# Mutational analysis of an antibody Fv designed against GlpE

The target was the thiosulfate sulfurtransferase GlpE from Mycobacteriales: MSRIDRILDAARSRYRRLPADEVPEALRRGAVLVDIRPQAQRAREGEVPGALVIERNVLEWRCDPTSDARLPQAVDDDVEWVILCSEGYTSSLAAAVLLDLGLHRATDVIGGYHALQAAVLLAELEPLGRC

The starting binder was an antibody Fv: VH: EVQLVQSGAEVKKPGASVKVSCKASGYTITDYAIHWVRQAPGQGLEWIGYIYAKVDVTTYRRKFQGRVTMTADTSTSTVYMELSSLRSEDTAVYYCARADFKLAIFDYWGQGTLVTVSS VL: DVQVTQSPSSLSASVGDRVTITCRSSQSLQLSSGRNRLSWYLHKPGKAPQLLIYEASNRASGVPDRFSGSGSGTDFTLTISSLQPEDFATYYCQQARYGTFTFGQGTKVEIK

Computed backbone of the complex, before any changes:
Amino acid sequence: MSRIDRILDAARSRYRRLPADEVPEALRRGAVLVDIRPQAQRAREGEVPGALVIERNVLEWRCDPTSDARLPQAVDDDVEWVILCSEGYTSSLAAAVLLDLGLHRATDVIGGYHALQAAVLLAELEPLGRC
Amino acid sequence: EVQLVQSGAEVKKPGASVKVSCKASGYTITDYAIHWVRQAPGQGLEWIGYIYAKVDVTTYRRKFQGRVTMTADTSTSTVYMELSSLRSEDTAVYYCARADFKLAIFDYWGQGTLVTVSS
Amino acid sequence: DVQVTQSPSSLSASVGDRVTITCRSSQSLQLSSGRNRLSWYLHKPGKAPQLLIYEASNRASGVPDRFSGSGSGTDFTLTISSLQPEDFATYYCQQARYGTFTFGQGTKVEIK
């Protein structure tokens, strides 16, 4: 087992990850779906309708309700942040860092973009993410 | 020349397990989800679930949750479906099918595997 | 769970007849784009299912013009304008919305 695999396992032990088929209901209850993929990856793979794009390198500052760089969605510590990457690896690390910030409802999508694609859910998400 | 070739017919007793294989050729199995669909004698088609080997994700229809396990071996381009605690109602032809996720359809199918559960 | 129900369960028809099969879904299959997550398959004994129609109304490659699909939301129709000898089979609608991929119970089209 690699060191990064141990860190990943530890991160994932701190919260419940979301299966792709639970993402639509999360959006209905007011969760914010966040696509952390860089622009080149989104261009190659496809956009996620209904997702807020926050690339990984700035994520913490955008989501921290005490940061000067926060987004309007970062209203308090009770926001349910649902983090999405391509395959569901770096999103788990990102979710764990958001937990460290006190964002106790942070989670990620098992299998990322590709899991949503396999469930044929991408086109269903846009109406659910509109606020 | 996409092909899905399944393992041969099986006869099982109630309470046993069966593992059906689906070997893919003509494409890379990590590029598409593989679904399993069955048809019991005199019945319609019944969707069981799928595996997407790219990210090792499975989804099972609720009625099969807890009895079905799908796995993939990317080195042999083979997907497996294992159904446990077999009952006579599980007698069926089992198909694997490749999903096109853009159109949400099954574009290629295996030839089917007859599983017979009898005492 | 999304349920799709076909009507009729079976029918008898002659070569040249116009055949209509309906599929009703318990929930809307129409996406916000207007696309419908409903497909039609043909299934003959001893063969794998064959795609006929995708997204309610588009014929799959190689499918003859006599097959057409229509409808949206919860109500869908497959029409065979002039039944041919090779069209005697069982037909299934299949929904692919909400993360599940369920089939209708099937409509068997038999020679009269």
């Amino acid at each position: 087992m690699s060191r990064i695999d141990r860190i990943l396992d530890a991160a994932r032990s701190r919260y419940r990850r979301l299966p792709a088929d639970e993402v639509p209901e999360a959006l209905r209850r007011g969760a914010v779906l966040v696509d952390i993929r860089p622009q080149a990856q989104r261009a190659r793979e496809g956009e996620v309708p209904g997702a807020l794009v926050i690339e990984r390198n700035v994520l913490e500052w955008r989501c921290d309700p005490t940061s000067d760089a926060r987004l309007p969605q970062a209203v308090d510590d009770d926001v349910e942040w649902v983090i999405l990457c391509s395959e569901g690896y770096t999103s788990s690390l990102a979710a764990a860092v958001l937990l460290d910030l006190g964002l106790h409802r942070a989670t990620d999508v098992i299998g990322g973009y590709h899991a949503l694609q396999a469930a044929v859910l991408l086109a269903e998400l846009e109406p659910l993410g509109r606020c | 020349e996409v092909q899905l070739v399944q393992s041969g017919a099986e006869v099982k007793k109630p309470g046993a397990s069966v593992k059906v294989s689906c070997k893919a050729s003509g494409y890379t199995i990590t590029d598409y989800a593989i679904h399993w669909v069955r048809q019991a004698p005199g019945q319609g088609l019944e969707w069981i679930g799928y595996i997407y080997a790219k990210v090792d994700v499975t989804t099972y229809r609720r009625k099969f949750q807890g009895r079905v396990t799908m796995t993939a071996d990317t080195s042999t381009s083979t997907v497996y479906m294992e159904l446990s605690s077999l009952r006579s109602e599980d007698t069926a032809v089992y198909y694997c099918a490749r999903a096109d996720f853009k159109l949400a359809i099954f574009d290629y199918w295996g030839q089917g595997t007859l599983v017979t559960v009898s005492s | 769970d999304v349920q799709v129900t076909q009507s009729p369960s079976s029918l008898s028809a002659s070569v040249g007849d116009r055949v209509t099969i309906t599929c009703r879904s318990s929930q809307s299959l129409q996406l916000s784009s207007g696309r419908n997550r409903l497909s039609w398959y043909l299934h003959k004994p001893g063969k794998a299912p064959q795609l006929l129609i995708y997204e309610a109304s588009n014929r799959a490659s190689g499918v003859p013009d006599r097959f057409s699909g229509s409808g949206s939301g919860t109500d869908f129709t497959l029409t065979i304008s002039s039944l041919q000898p090779e069209d005697f089979a069982t037909y299934y609608c299949q929904q692919a919305r909400y993360g599940t991929f369920t089939f209708g119970q099937g409509t068997k089209v038999e020679i009269k």

The site centred on the largely helical target stretch from H114 to E124, with the nearby loop residues E87, I110 and G111. Heavy CDR-H2 covered those loop residues and H114, A115 and A118, while CDR-H3 reached Q117 and V120. The light chain met V120 and E124, forming a salt bridge to the latter through light R97.

Binder residues are marked heavy or light and numbered sequentially along each chain, not by an antibody scheme; unmarked residues are the target's. Nothing was measured experimentally, and all structures and effects on binding were model predictions.

Trial 1. Heavy A33P, compared with the starting design, produced tighter predicted binding. The alanine in CDR-H1 had only grazed target A118, whereas the proline ring rested against it. Proline adds nonpolar surface and restricts the backbone, either of which could have helped beside a small hydrophobic residue. Although heavy V57 lost its contact with A115, this variant became the current lead.

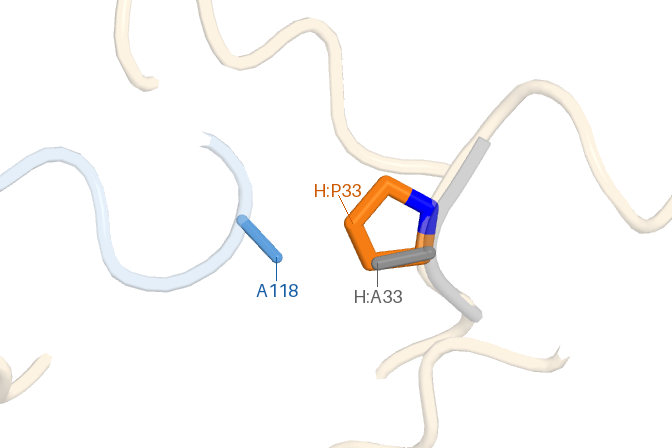
Heavy A33P beside target A118, with the old side chain in gray, the new one in orange and the target in blue. Dashes in these pictures mark polar contacts in a single prediction; only those that persist from model to model count as bonds in the text.

Trial 2. For heavy Y52L with light F101W, the affinity prediction was a large decline from the current lead. In CDR-H2, leucine retained the tyrosine's contacts with H114 and A118. In CDR-L3, phenylalanine had touched A119 and V120, but tryptophan kept only V120. Elsewhere, heavy V55 lost H114 and light L31 gained A123. This trial alone could not apportion the decline, and neither mutation was kept.

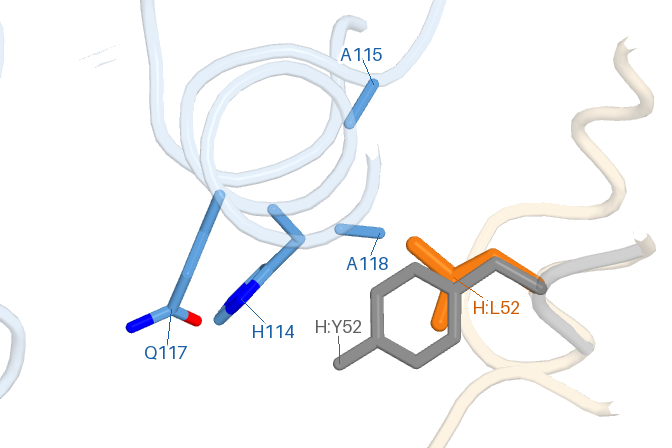
Heavy Y52L with target H114, A115, Q117 and A118.

Trial 3. Predicted affinity following light F101W alone turned out far lower. Tryptophan again kept V120 and lost A119, and light L31 again reached A123. In addition, heavy A104 left V120 and the backbone hydrogen bond from light Y98 to E124 disappeared. The larger ring probably fitted poorly and displaced its neighbours. This mutation was enough to explain the previous decline, leaving the effect of heavy Y52L unresolved, and it was discarded.

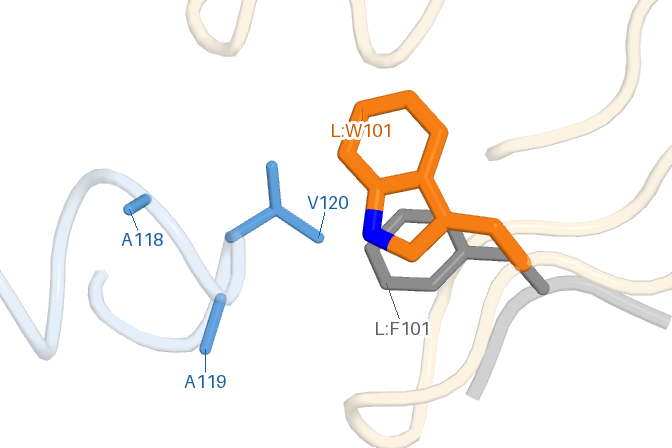
Light F101W with target A118, A119 and V120.

Trial 4. With heavy K54D, binding was expected to decrease sharply relative to the current lead. The CDR-H2 lysine had lain against H114. Aspartate formed a hydrogen bond to that histidine but brought a negative charge close to target E87. Repulsion between the carboxylates plausibly outweighed both the new bond and an added contact between light L31 and A123. The lead was unchanged.

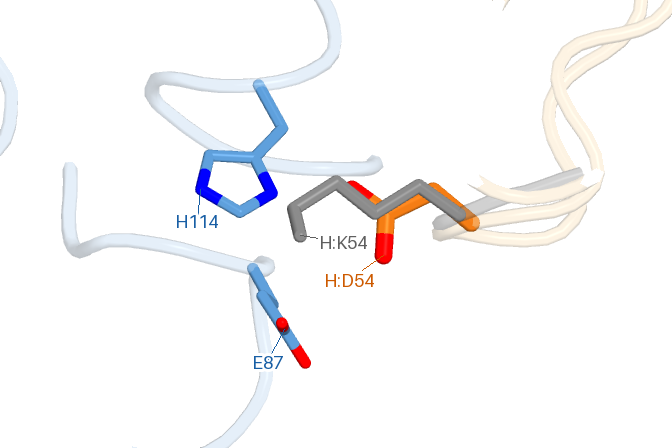
Heavy K54D with target E87 and H114.

Trial 5. Against the current lead, heavy K54Y with light S33D was predicted to make the Fv a better binder. Tyrosine preserved the lysine's contact with H114, extended along E87 and formed a hydrogen bond to it, while heavy V57 regained A115. Light position 33, in CDR-L1, had no consistent target contact as either serine or aspartate. The visible gains lay around the tyrosine, but the pairing prevented crediting either mutation. Both were carried forward.

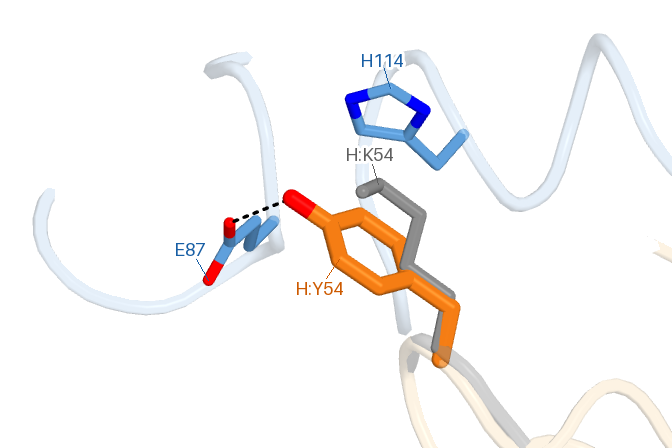
Heavy K54Y with target E87 and H114.

Trial 6. With heavy Y54F and heavy F101R introduced, the modelled affinity fell. Phenylalanine at heavy 54 still touched E87 and H114 but lacked the hydroxyl that had bonded to E87. In CDR-H3, heavy F101 had contacted Q117 and A118; arginine stayed against Q117 and added a hydrogen bond to it, but gave up A118. Light S32 gained P127. Either mutation could have caused the decline, and both were dropped.

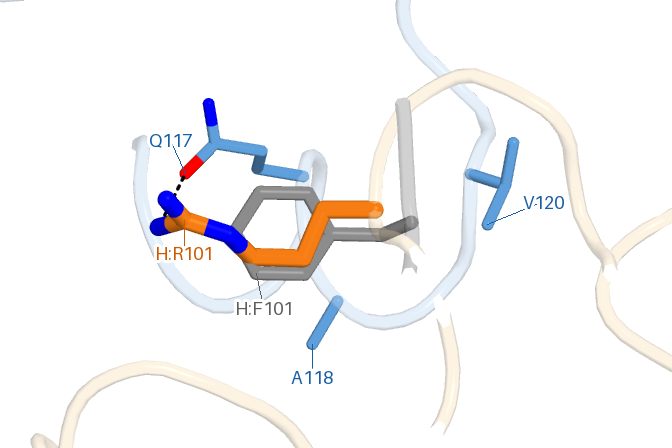
Heavy F101R with target Q117, A118 and V120.

Trial 7. Light R97S, compared with the current lead, produced much looser predicted binding. The CDR-L3 arginine had lain alongside E124 and formed a salt bridge with it, whereas the short, neutral serine scarcely reached the glutamate. No other contact changed, which pointed to this charge pair as a major support of the interface. Arginine was retained.

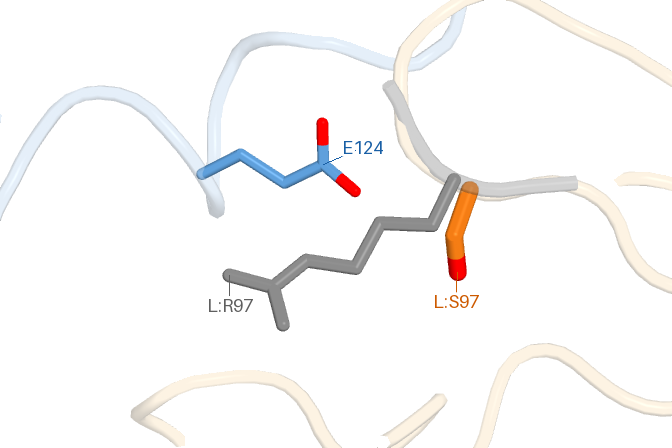
Light R97S with target E124.

Trial 8. For heavy A99L, the affinity prediction was an improvement over the current lead. The alanine in CDR-H3 had made no lasting contact with the target, while leucine extended just far enough to brush A118 and V120. These contacts were faint, but the longer nonpolar side chain may have filled space beside the hydrophobic patch or steadied the loop. The mutation joined the lead.

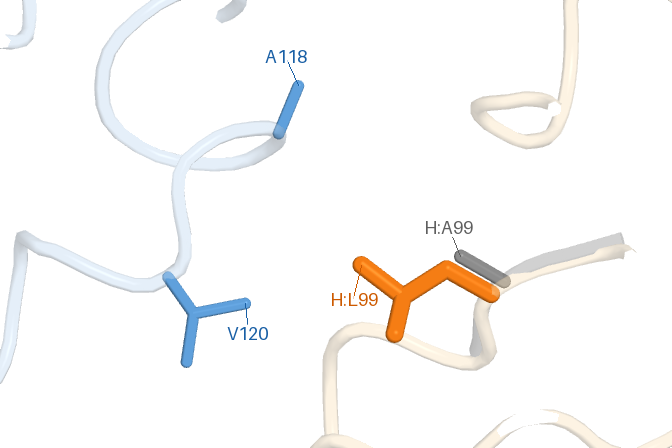
Heavy A99L with target A118 and V120.

Trial 9. Computed affinity following heavy F101V turned out essentially unchanged. In the current lead the phenylalanine rested against Q117, and valine touched both Q117 and A118. An aromatic ring therefore seemed unnecessary at this CDR-H3 position, where a smaller hydrophobic residue served about as well. With no advantage to the exchange, the lead kept phenylalanine.

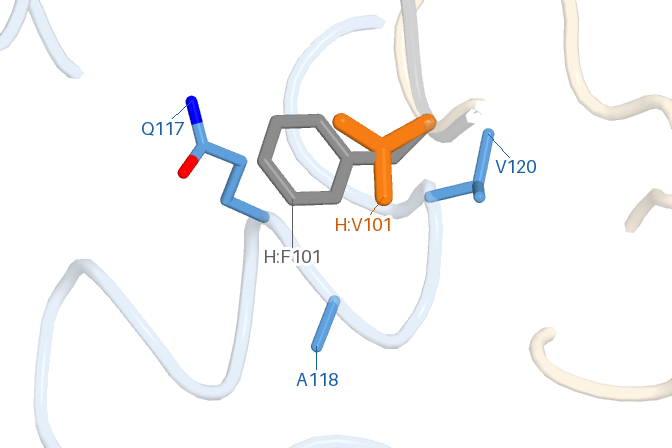
Heavy F101V with target Q117, A118 and V120.

Trial 10. With the reversion heavy Y54K, binding was expected to stay about level with the current lead. Lysine kept H114 but lost the contact and hydrogen bond with E87. Heavy V57 lost A115, and light R37 gained V120. The tyrosine's bond thus appeared dispensable in this background, raising the possibility that light S33D had contributed in trial 5, although no direct contact explained how. Tyrosine stayed in the lead.

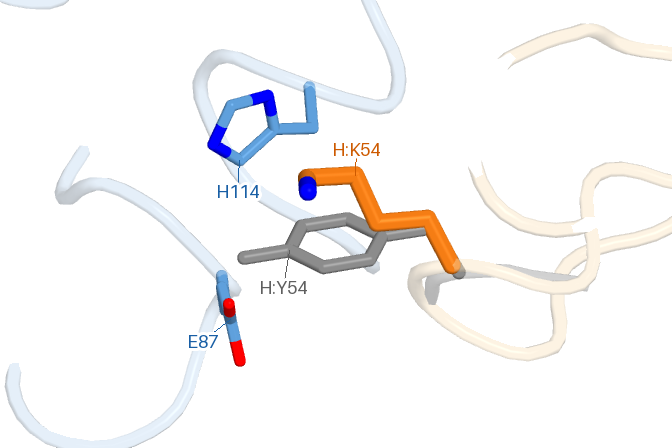
Heavy Y54K with target E87 and H114.

Trial 11. Against the current lead, heavy L99V was predicted to leave the Fv a poorer binder. Valine lost the leucine's glancing contacts with A118 and V120, and heavy V57 lost A115. Alanine and valine had now both fallen short of the target and both fared worse than leucine, suggesting that this position needed reach as well as hydrophobicity. Leucine was retained.

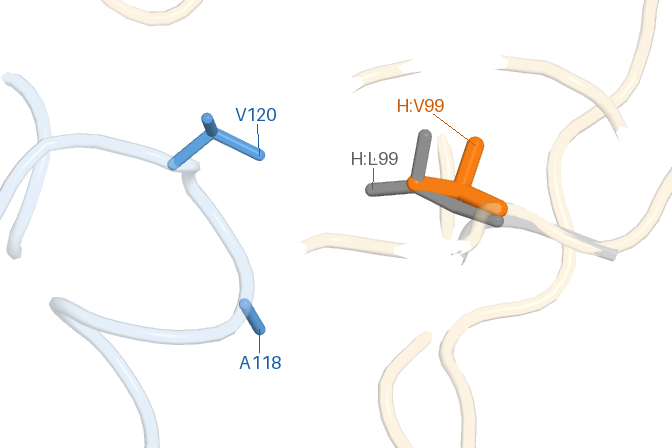
Heavy L99V with target A118 and V120.

Trial 12. With heavy V57M and light L31N introduced, predicted affinity fell steeply. The CDR-H2 valine had touched I110 and A115, but methionine held only A115, and heavy Y50 lost A118. In CDR-L1, leucine had skimmed A123 and E124, whereas asparagine settled against A123. Light S32 gained P127 and a hydrogen bond to the A123 backbone, and heavy F101 gained A118. These additions evidently did not compensate, though the cost could not be assigned to one mutation. Neither was kept.

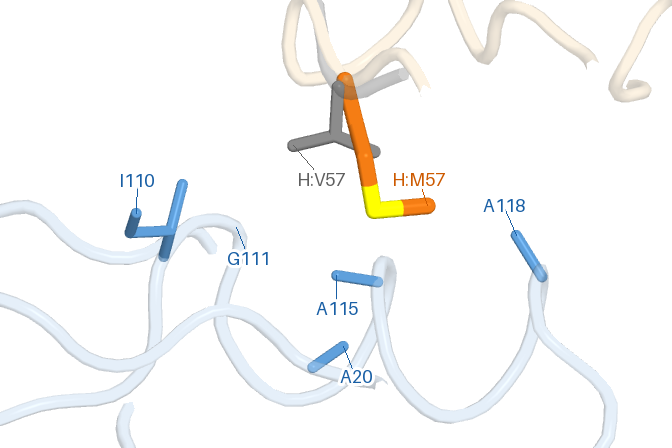
Heavy V57M with target A20, I110, G111, A115 and A118.

Trial 13. Light G99E, compared with the current lead, produced far looser modelled binding. The CDR-L3 glycine had made marginal contact with A119, L121 and E124. Glutamate instead pressed against target D21, placing two negative charges together. Heavy Y50 also lost A119, and heavy V57 lost I110 and A115. Repulsion, added bulk and the loss of glycine's backbone freedom were all plausible causes. Glycine remained in the lead.

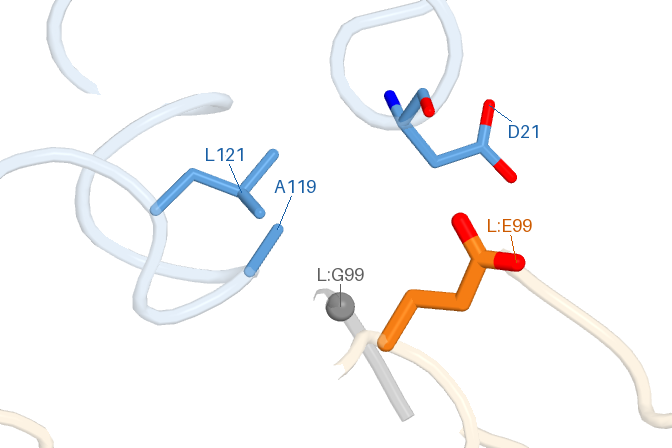
Light G99E with target D21, A119 and L121.

Trial 14. For heavy T59R, the affinity prediction showed no real departure from the current lead. The CDR-H2 threonine had only just reached D21, while arginine formed a salt bridge with it and lay against P19. Meanwhile, heavy Y50 lost A118 and heavy V57 lost A115. Those losses may have offset the gain, or a charge pair at the edge of the site may have been worth little. The mutation was not adopted.

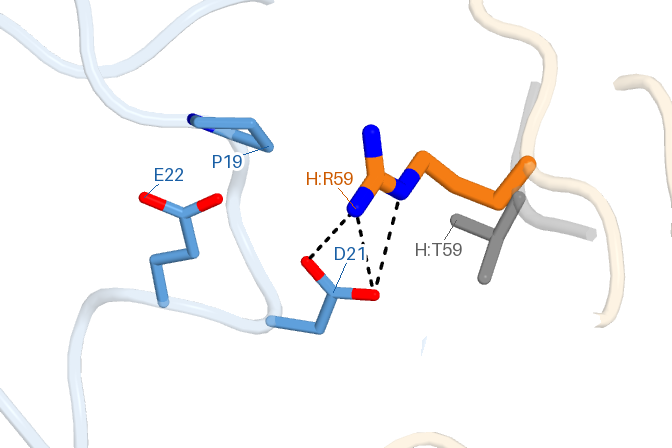
Heavy T59R with target P19, D21 and E22.

Trial 15. Predicted affinity following heavy Y54R turned out about the same. Arginine gave up the tyrosine's interactions with E87, stayed against H114 and formed a hydrogen bond to it. Heavy Y50 lost A119, and heavy V57 lost I110 and A115. Tyrosine, lysine and arginine were thus all tolerated here, consistent with negative charge having been the difficulty with aspartate. The lead again kept tyrosine.

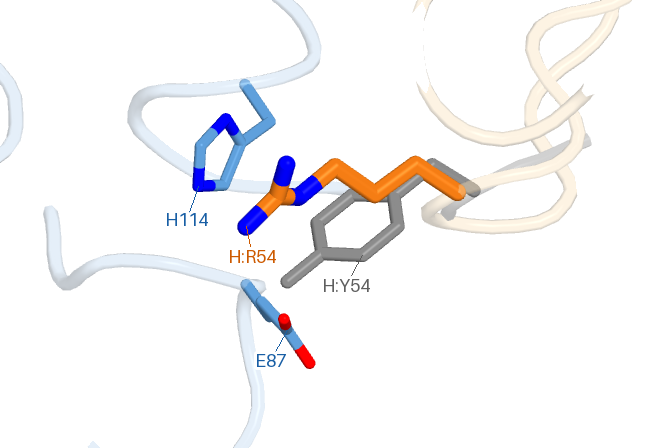
Heavy Y54R with target E87 and H114.

Trial 16. With heavy V57A, binding was expected to decrease relative to the current lead. Valine had spanned I110 and A115, while alanine retained only a faint contact with A115. Reduced hydrophobic coverage was a reasonable explanation but an incomplete one, since both valine contacts had vanished in trial 15 without a net penalty. The branched side chain may also have supported CDR-H2 itself, and it was retained.

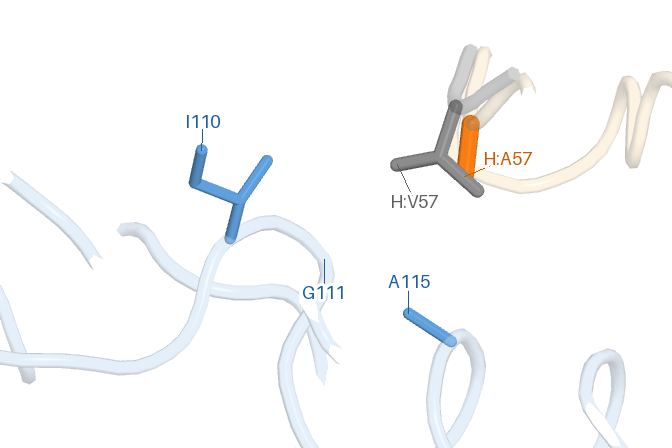
Heavy V57A with target I110, G111 and A115.

Trial 17. Against the current lead, heavy Y50R with light R97K was predicted to leave the Fv a much poorer binder. In CDR-H2, arginine kept the tyrosine's contact with A119 but lost A118. Lysine at light 97 still touched E124 but, despite its positive charge, formed no salt bridge. Light Y98 lost its backbone bond to E124, heavy V57 lost I110 and A115, and heavy F101 gained A118. Disruption around E124 echoed trial 7, although placing a charge against the target's alanines could also have been costly. Neither mutation was kept.

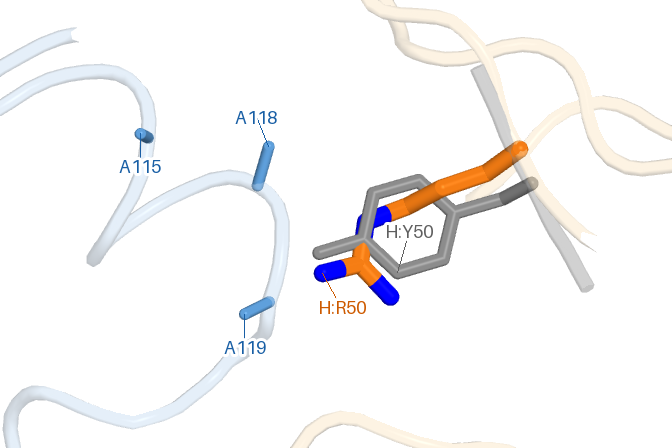
Heavy Y50R with target A115, A118 and A119.

The best design overall was the lead established in trial 8, carrying heavy A33P, heavy K54Y, heavy A99L and light S33D. It was predicted to bind far better than the starting Fv, and its interface was modelled with confidence.

Its sequences were: VH: EVQLVQSGAEVKKPGASVKVSCKASGYTITDYPIHWVRQAPGQGLEWIGYIYAYVDVTTYRRKFQGRVTMTADTSTSTVYMELSSLRSEDTAVYYCARLDFKLAIFDYWGQGTLVTVSS VL: DVQVTQSPSSLSASVGDRVTITCRSSQSLQLSDGRNRLSWYLHKPGKAPQLLIYEASNRASGVPDRFSGSGSGTDFTLTISSLQPEDFATYYCQQARYGTFTFGQGTKVEIK

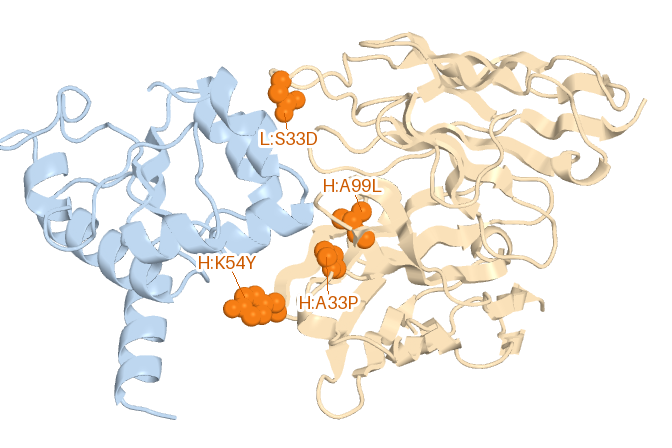
The final complex, with the target in pale blue, the binder in pale orange and the side chains that differ from the start as orange spheres.

Taken together, the predictions favored closely fitted nonpolar side chains around target A118, A119 and V120. That meant proline at heavy 33, the reach of leucine at heavy 99, and phenylalanine rather than tryptophan at light 101. Heavy Y50, heavy Y52 and heavy A104 also lined this patch, and heavy V55 covered E87, G111 and H114, but their individual contributions were not isolated. At E124, the predictions favored the salt bridge from light R97, accompanied by the backbone hydrogen bond from light Y98. Near I110 and A115, they favored valine at heavy 57.

Other positions allowed more choice. Predicted binding was similar with tyrosine, lysine or arginine at heavy 54, phenylalanine or valine at heavy 101, and threonine or arginine at heavy 59, so an extra hydrogen bond or salt bridge did not guarantee a gain. The predictions disfavored acidic residues at heavy 54 and light 99, which faced target E87 and D21, as well as added bulk at light 101 and shortened side chains at heavy 57, heavy 99 and light 97.